# Substitutions in a nanobody directed at the KH-like domain of GTPase Der

The nanobody covered a largely helical surface, with both hydrophobic and acidic side chains, on the KH-like domain of GTPase Der from Francisella tularensis subsp. mediasiatica. All structures and binding outcomes described here were predicted by a computational model, and none was measured.

Target sequence: KKITTADATCLMQLAVEAHSLPMVGKFRIKLKYAHVGGHNPPVIVIHGNQVSRLPNSYKRYLENFFREALDFRGTPIVFEFKQSE

Starting nanobody sequence: QWQLVESGGGLVQAGGSLRLSCTASGFAVSTVLMGWYRQTAGNEREWVAFILTSGGTVYADSVEGRFTISRDNAKNTVYLQMNSLKPEDTAVYYCAALDGPYESAPVERYWGQGTPVTVSS

Co-folded model of the target and the binder:
């Protein structure tokens, strides 16, 4: 199954609307955009501010949200979280 | 001009079903994310179902297993099949199109006029 960058960013926005990003101490974590970063296996790259502070539970939530939406059951997907400027 | 026209709302008893339709003009429904939000009195709109340009679907937890979104590209229409309806599903349902540009621009949202759904106990 193929995902577009437009789908990736919109999907990320829907996920955040359903469950708001957590405050981690005084840090404001922001997700900015997402895109496909590779194939075989598919790679989803999520860019944002303070993403290194994102709790593992929230990362798992995002990954499950994407896997369900993209119907990637039985196909490995790699997720990367990258710090933006 | 982009337009979204909803239909299919109405009054239904709990446990019943309704099918909402949203016909688009000015763009092809296959080129953007299409879906549905709903709004109850005194609350913000919340999304309930979306279909991706790729054809994948996402559902809010509250409706998963009961609602099904589909797209008919030839009719330029998306549908929301709502089964096993509960009084808590009572809301105004809005068709939405989300156009997700790359990196530097916010997601743009386009709305229909809304179609009321009432689920009586």
């Amino acid at each position: 199954k193929k995902i577009t960058t437009a789908d990736a960013t919109c999907l990320m926005q829907l996920a955040v609307e359903a469950h708001s990003l957590p405050m981690v101490g005084k840090f404001r974590i922001k997700l900015k955009y997402a895109h496909v970063g590779g194939h075989n296996p598919p790679v989803i790259v999520i860019h944002g501010n303070q993403v290194s502070r994102l709790p593992n539970s929230y990362k798992r939530y995002l990954e499950n949200f994407f896997r369900e939406a993209l119907d990637f059951r039985g196909t490995p997907i790699v997720f990367e979280f990258k710090q933006s400027e | 001009q982009w337009q979204l026209v909803e239909s299919g709302g109405g009054l239904v008893q709990a446990g019943g079903s309704l099918r909402l339709s949203c016909t688009a003009s000015g763009f092809a429904v296959s080129t953007v994310l299409m879906g549905w939000y709903r709004q109850t009195a005194g609350n913000e709109r919340e999304w309930v179902a979306f279909i991706l340009t790729s054809g994948g679907t996402v559902y809010a937890d509250s409706v998963e297993g009961r609602f099904t979104i589909s797209r008919d590209n030839a009719k330029n229409t998306v549908y929301l099949q709502m089964n096993s309806l509960k009084p808590e599903d009572t809301a105004v349902y809005y068709c939405a199109a989300l156009d997700g540009p790359y990196e530097s621009a916010p997601v743009e949202r386009y709305w229909g006029q809304g179609t009321p759904v009432t689920v009586s106990s």

Residues are numbered sequentially along each chain, not by an antibody scheme, and belong to the binder unless marked as the target's. At the start, Trp47, Phe50 and Leu98 gathered around target Leu14. CDR2 met target Asp7, Tyr37 and Arg109 engaged target Glu17, and CDR3 reached a strand at target Tyr33. Each trial was compared with its parent sequence, the best design up to that point.

## Trial 1: L52W, T53H and V58I

With L52W, T53H and V58I in CDR2, the nanobody was less likely to bind, by the model. It adopted a different pose, in which Trp52 lay against target Phe65, Glu68 and Ala69, whereas Leu52 had touched target Asp7 and Leu11. His53 made no steady contact to replace the hydrogen bonds from Thr53 to target Asp7, and Ile58 shifted toward target Asn64 and Glu68. No one substitution could be held responsible.

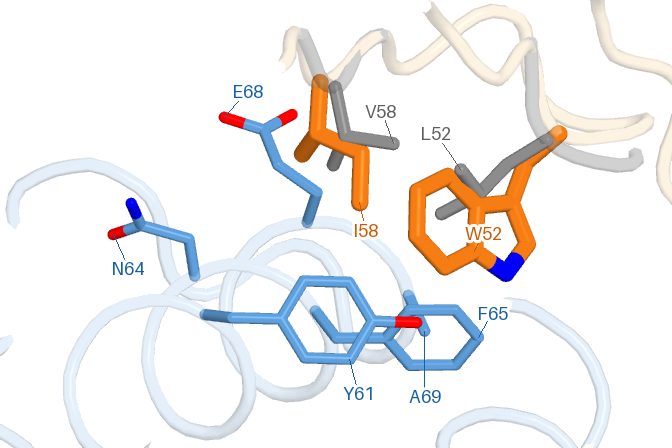
V58I and L52W near target Tyr61, Asn64, Phe65, Glu68 and Ala69, with the old binder laid onto the new pose (old side chains gray, new ones orange, target residues blue). Only one of the repeated predictions is pictured each time, with dashes for its possible hydrogen bonds; the description keeps to bonds found in a majority of the models.

## Trial 2: E103P

The predicted effect of E103P in CDR3 was neutral. Proline kept the packing that glutamate had made against target Tyr33 and also reached target Thr5. Contacts gained elsewhere, including a hydrogen bond from Thr53 to target Thr4, brought no net benefit, and Glu103 was retained.

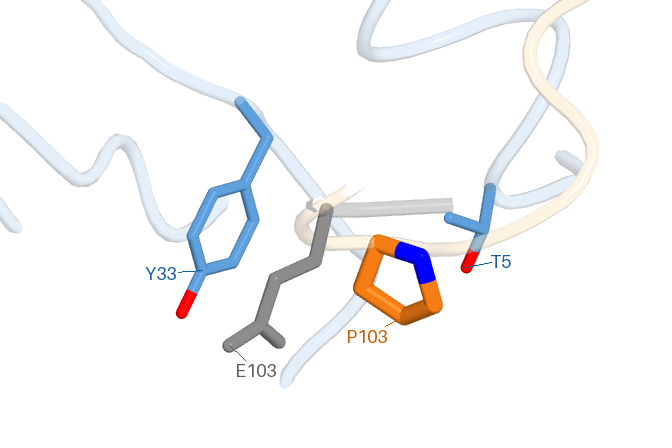
E103P beside target Thr5 and Tyr33.

## Trial 3: L52W, Y102L and E103M

Together, L52W, Y102L and E103M were predicted to destabilize the complex greatly. In the parent sequence, Leu52 had rested on target Asp7 and Leu11, Tyr102 on target Thr5, and Glu103 on target Tyr33. The variant could not be placed reliably, so its contacts offered no explanation.

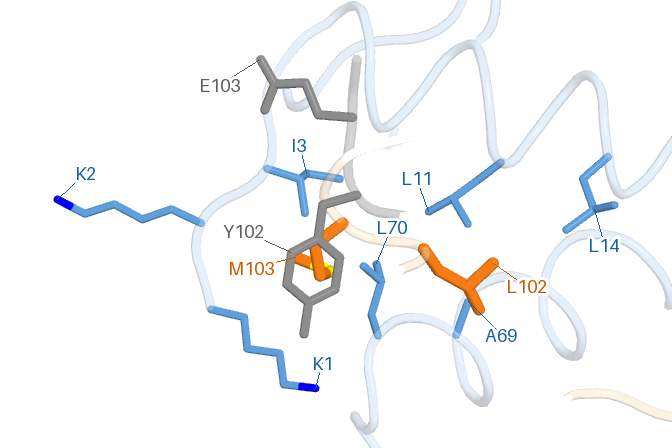
E103M and Y102L near target Lys1, Ile3, Leu11, Leu14 and Leu70, with the old binder superposed on the new pose.

## Trial 4: T53K

T53K alone had a strongly negative predicted effect. Thr53 had packed against target Asp7 and hydrogen-bonded to it through both backbone and side chain, and with lysine the model found no dependable pose. Although lysine could in principle pair with aspartate, this site appeared to need a short hydroxyl-bearing side chain more than an opposite charge.

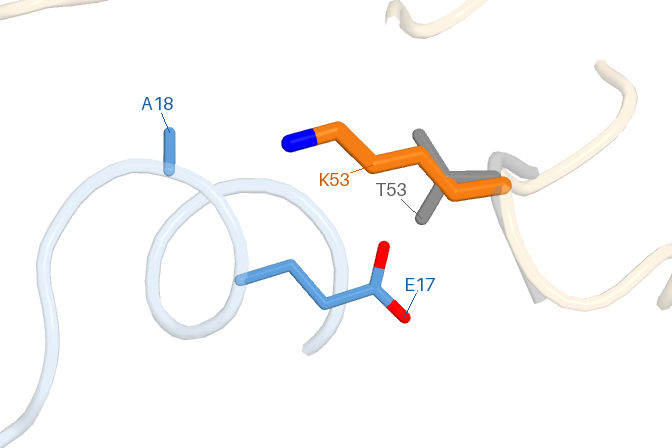
T53K near target Glu17 and Ala18, with the old binder superposed on the new pose.

## Trial 5: S54Q

S54Q in CDR2 was predicted to stabilize the complex and was carried forward. The backbone of Ser54 had hydrogen-bonded to target Asp7, whereas Gln54 only brushed that residue and target Lys1, Lys2, Ala69 and Leu70. Framework Trp47 gained packing against target Glu17, but the contacts did not clearly account for the improvement.

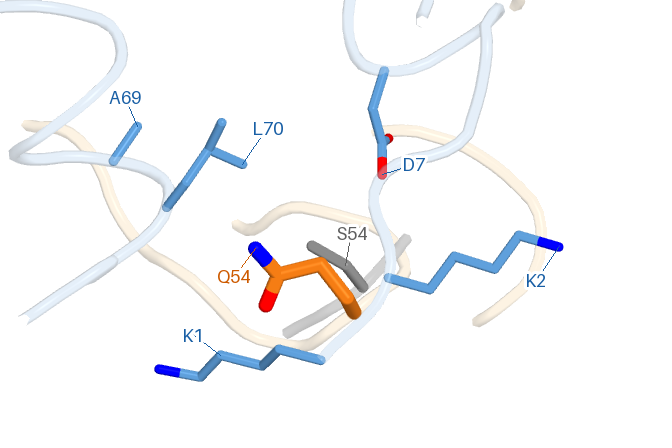
S54Q among target Lys1, Lys2, Asp7, Ala69 and Leu70.

## Trial 6: G100M

By the model, G100M in CDR3 left the nanobody about as likely to bind, and it was not kept. Glycine had scarcely reached target Ala6 and Cys10, while methionine lay along the helix at target Thr5, Ala6 and Thr9. Tyr102 lost its contact with target Thr5, which may have offset the added packing.

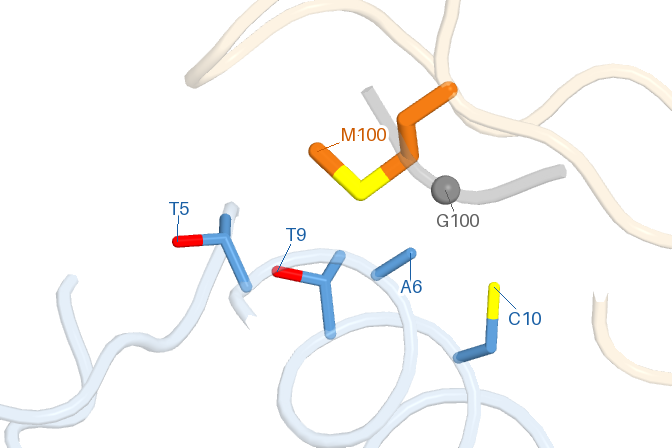
G100M beside target Thr5, Ala6, Thr9 and Cys10.

## Trial 7: L52I, G56N and S104G

The combination of L52I, G56N and S104G had a positive predicted effect, and all three entered the parent sequence. Ile52 preserved the packing on target Asp7 and Leu11. Asn56 hydrogen-bonded to the backbone of target Ala69, which glycine had only grazed, while Gly104 gave up most of the serine's contact with target Tyr33. Gln54 also gained a hydrogen bond to the backbone of target Lys2. The new polar contacts were a plausible source of the gain, although no substitution was isolated.

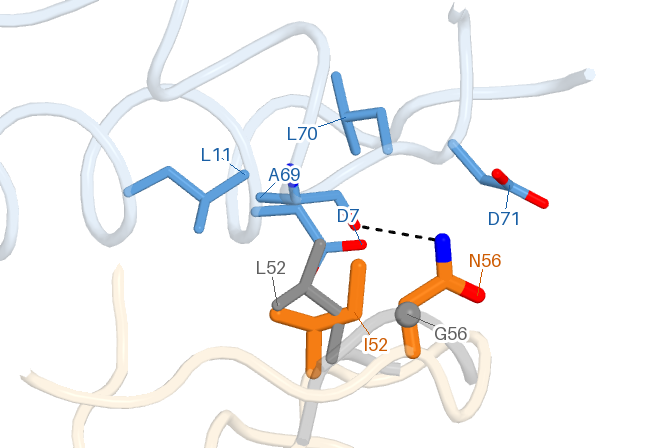
L52I and G56N with target Asp7, Leu11, Ala69, Leu70 and Asp71.

## Trial 8: N56V and E103Y

N56V with E103Y made binding much less likely in the model. Valine, whose side chain cannot hydrogen-bond, lost the link to the backbone of target Ala69 and rested on target Lys1. Glu103 had by now packed against target Tyr33 and His35 and hydrogen-bonded to the latter, whereas Tyr103 only skimmed target Tyr33. Gln54 also lost its bond to target Lys2. Either substitution could have driven the decline.

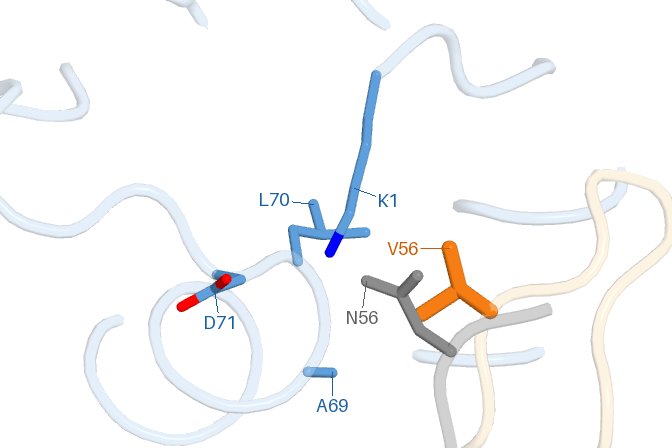
N56V near target Lys1, Ala69, Leu70 and Asp71.

## Trial 9: Q54T and G100V

Q54T and G100V were predicted to stabilize the complex substantially, and both were carried forward. Thr54 exchanged the glutamine's hydrogen bond to the backbone of target Lys2 for packing on target Ile3. Val100 settled against target Ala6 and Thr9, where glycine had offered little, and Leu33 in CDR1 gained contact with target Ala6. Compact, beta-branched side chains seemed to suit the start of this target helix, though their shares of the gain were not separated.

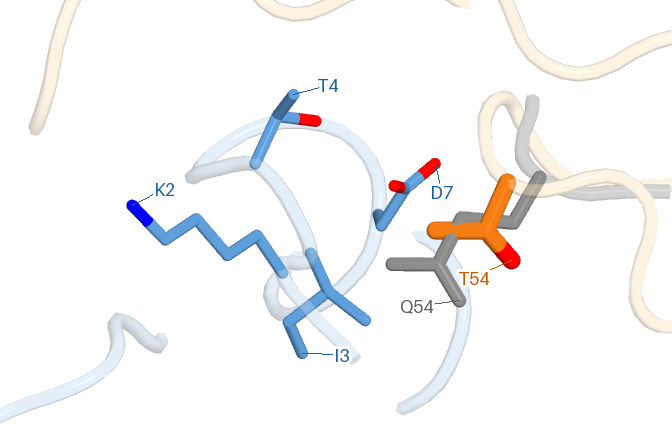
Q54T beside target Lys2, Ile3, Thr4 and Asp7.

## Trial 10: I52S, E103A and G104I

The predicted effect of I52S, E103A and G104I was strongly negative. No trustworthy pose emerged, leaving the cause uncertain. Serine removed the hydrophobic bulk that Ile52 had placed against target Asp7 and Leu11, alanine could not reproduce the hydrogen bond to target His35, and Ile104 added bulk where glycine had lain near target Tyr33.

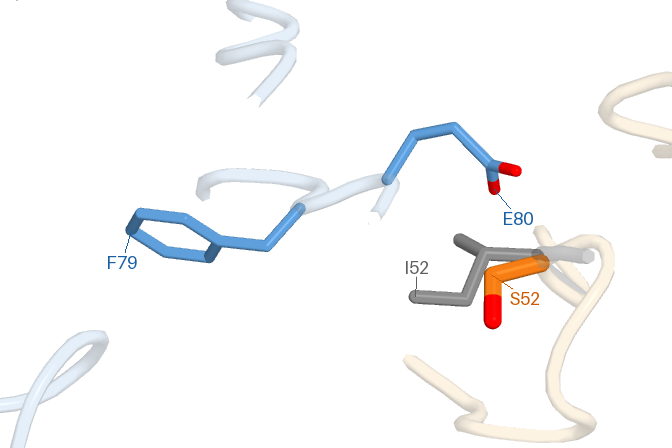
I52S near target Phe79 and Glu80, with the old binder superposed on the new pose.

## Trial 11: L98Y

With L98Y in CDR3, the nanobody was far less likely to bind, by the model. Tyrosine kept the leucine's contacts with target Cys10 and Leu14, reached target Gln13 and hydrogen-bonded to target Glu17. However, Leu33 lost its packing on target Ala6 and Asp7, as did Val58 on target Phe65. The larger ring may have wedged the surfaces apart at this central position.

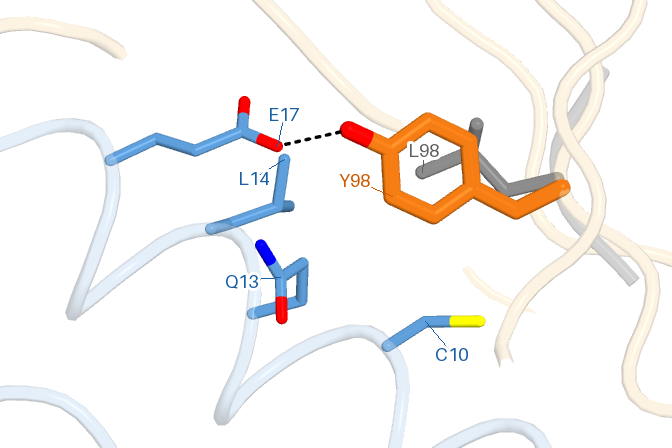
L98Y against target Cys10, Gln13, Leu14 and Glu17.

## Trial 12: T53L and R109V

A large destabilization was predicted for T53L with R109V. The pose changed, and Leu53 had no stable contact in place of the threonine's hydrogen bonds to target Asp7. Val109 touched target Glu17 but could not form the arginine's salt bridge. Removing polar partners from both acidic residues was the likely cause.

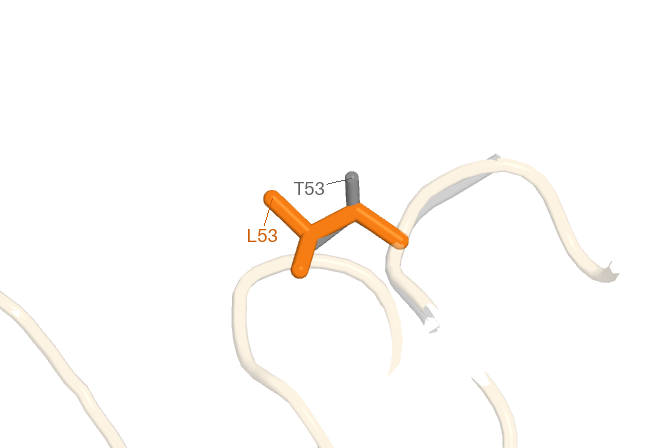
T53L with the old binder superposed on the new pose and no target residue close enough to be drawn.

## Trial 13: G104A

G104A was predicted neither to stabilize nor to destabilize the complex, so glycine stayed. The added methyl group packed against target Tyr33, which glycine had hardly reached, but Glu103 lost its own contact with that ring. One contact appeared simply to replace the other.

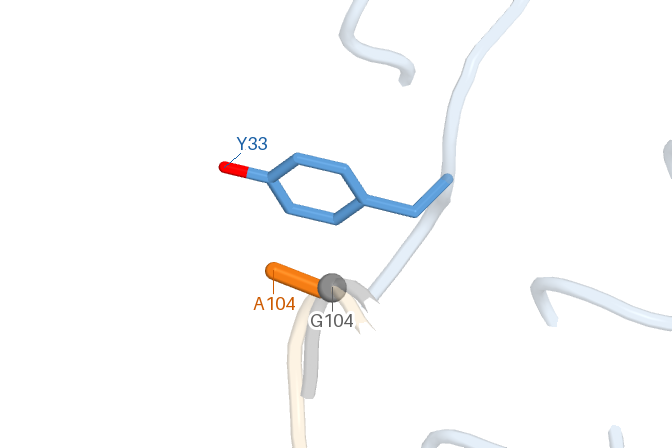
G104A beside target Tyr33.

## Trial 14: L33K and I52W

Pairing L33K with I52W had a large negative predicted effect. Lys33 formed a salt bridge with target Asp7, where leucine had only packed. Trp52 kept the isoleucine's contacts, hydrogen-bonded to the same aspartate and extended to target Leu14. Meanwhile, Thr53 lost all its contacts with target Asp7, suggesting that the new partners had displaced a more valuable one.

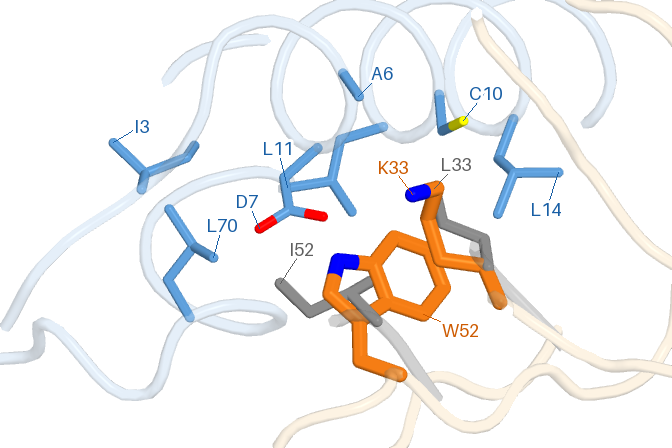
I52W and L33K among target Ala6, Asp7, Cys10, Leu11 and Leu14.

## Trial 15: N56Y and V100Y

The model judged the variant carrying N56Y and V100Y much less likely to bind. Tyr56 traded the asparagine's hydrogen bonds to the backbone of target Ala69 and Leu70 for bonding to target Lys1 and packing on target Lys1, Leu70 and Asp71. Tyr100 spread beyond the valine's site to target Thr5 and Tyr33. Leu33, Thr54 and Glu103 lost packing on target Ala6, Ile3 and His35, respectively, so one or both rings may have disturbed the surrounding fit.

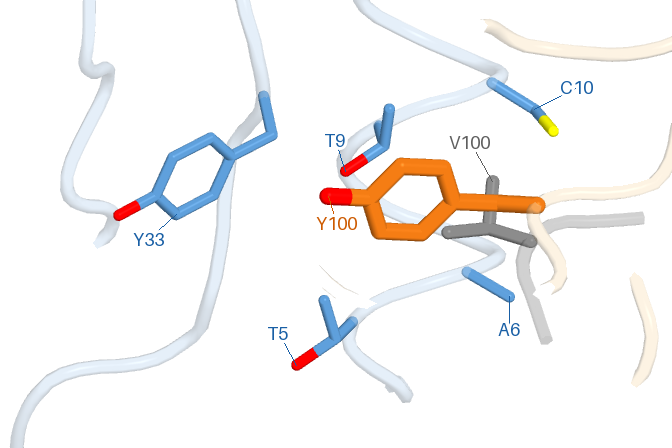
V100Y with target Thr5, Ala6, Thr9, Cys10 and Tyr33.

## Trial 16: V100D

V100D was predicted to destabilize the complex. Like valine, aspartate lay against target Ala6 and Thr9, and it added a hydrogen bond to the latter. That bond probably did not repay the cost of partly shielding a charge from water. Leu33, Val58 and Glu103 also lost some packing.

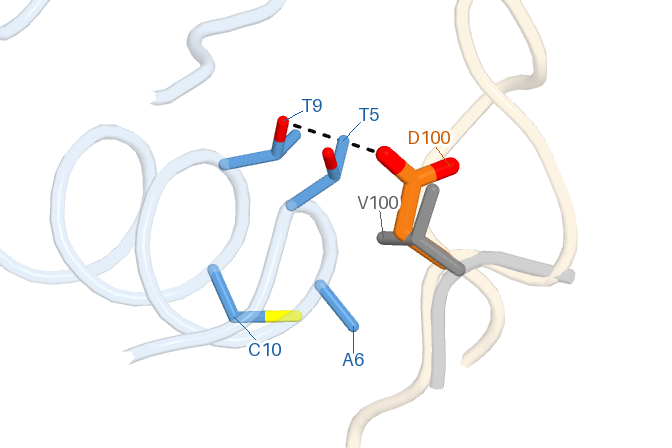
V100D beside target Thr5, Ala6, Thr9 and Cys10.

## Trial 17: E103P

In this later parent sequence, E103P again had no appreciable predicted effect and was not adopted. Glu103 had packed against target Thr5, Tyr33 and His35 and hydrogen-bonded to the histidine, whereas proline merely grazed target Thr5. Those glutamate contacts therefore seemed to contribute little on balance.

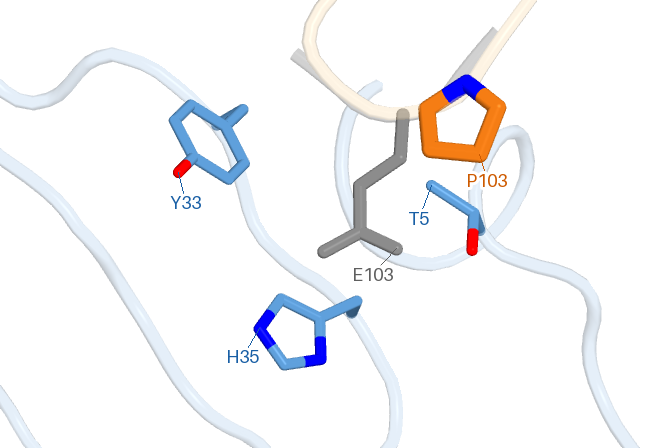
E103P near target Thr5, Tyr33 and His35.

## The final design

The best design came from trial 9 and differed from the start by L52I, S54T, G56N, G100V and S104G. By the model, it was far more likely to bind than the starting nanobody, and its interface was predicted with confidence.

Final nanobody sequence: QWQLVESGGGLVQAGGSLRLSCTASGFAVSTVLMGWYRQTAGNEREWVAFIITTGNTVYADSVEGRFTISRDNAKNTVYLQMNSLKPEDTAVYYCAALDVPYEGAPVERYWGQGTPVTVSS

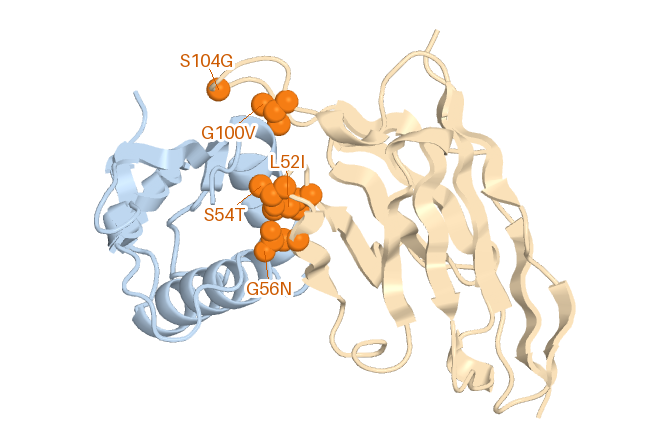
The whole final complex, with the target pale blue, the binder pale orange and the side chains that differ from the start as orange spheres.

## What the target wants from a binder

The predictions favored a hydrophobic center flanked by polar partners for the target's acidic residues. Leu33, Trp47, Phe50, Ile52, Val58, Leu98 and Val107 covered the patch formed by target Cys10, Leu11, Leu14, Ala18 and Phe65. Thr53 supplied a short hydrogen-bonding side chain to target Asp7, and every variant that replaced it fared worse. Tyr37 and Arg109 paired with target Glu17, though neither was tested alone.

Around this center, the favored combination had a medium-sized aliphatic residue at binder position 52, threonine at 54 against target Ile3, asparagine at 56 for the backbone of target Ala69 and Leu70, and a compact nonpolar residue at 100 against target Ala6 and Thr9. Much of that evidence came from combined substitutions. Binder positions 103 and 104 tolerated proline and alanine, respectively.

The predictions argued against lysine at binder position 53, tyrosine at 98 and aspartate at 100. Tryptophan at 52 and replacements of Asn56 appeared only in unfavorable combinations. Added contacts were no guarantee of better predicted binding, and the side chains to avoid were bulky or charged ones that gained them at the expense of neighboring packing or of the hydrogen bonds between Thr53 and target Asp7.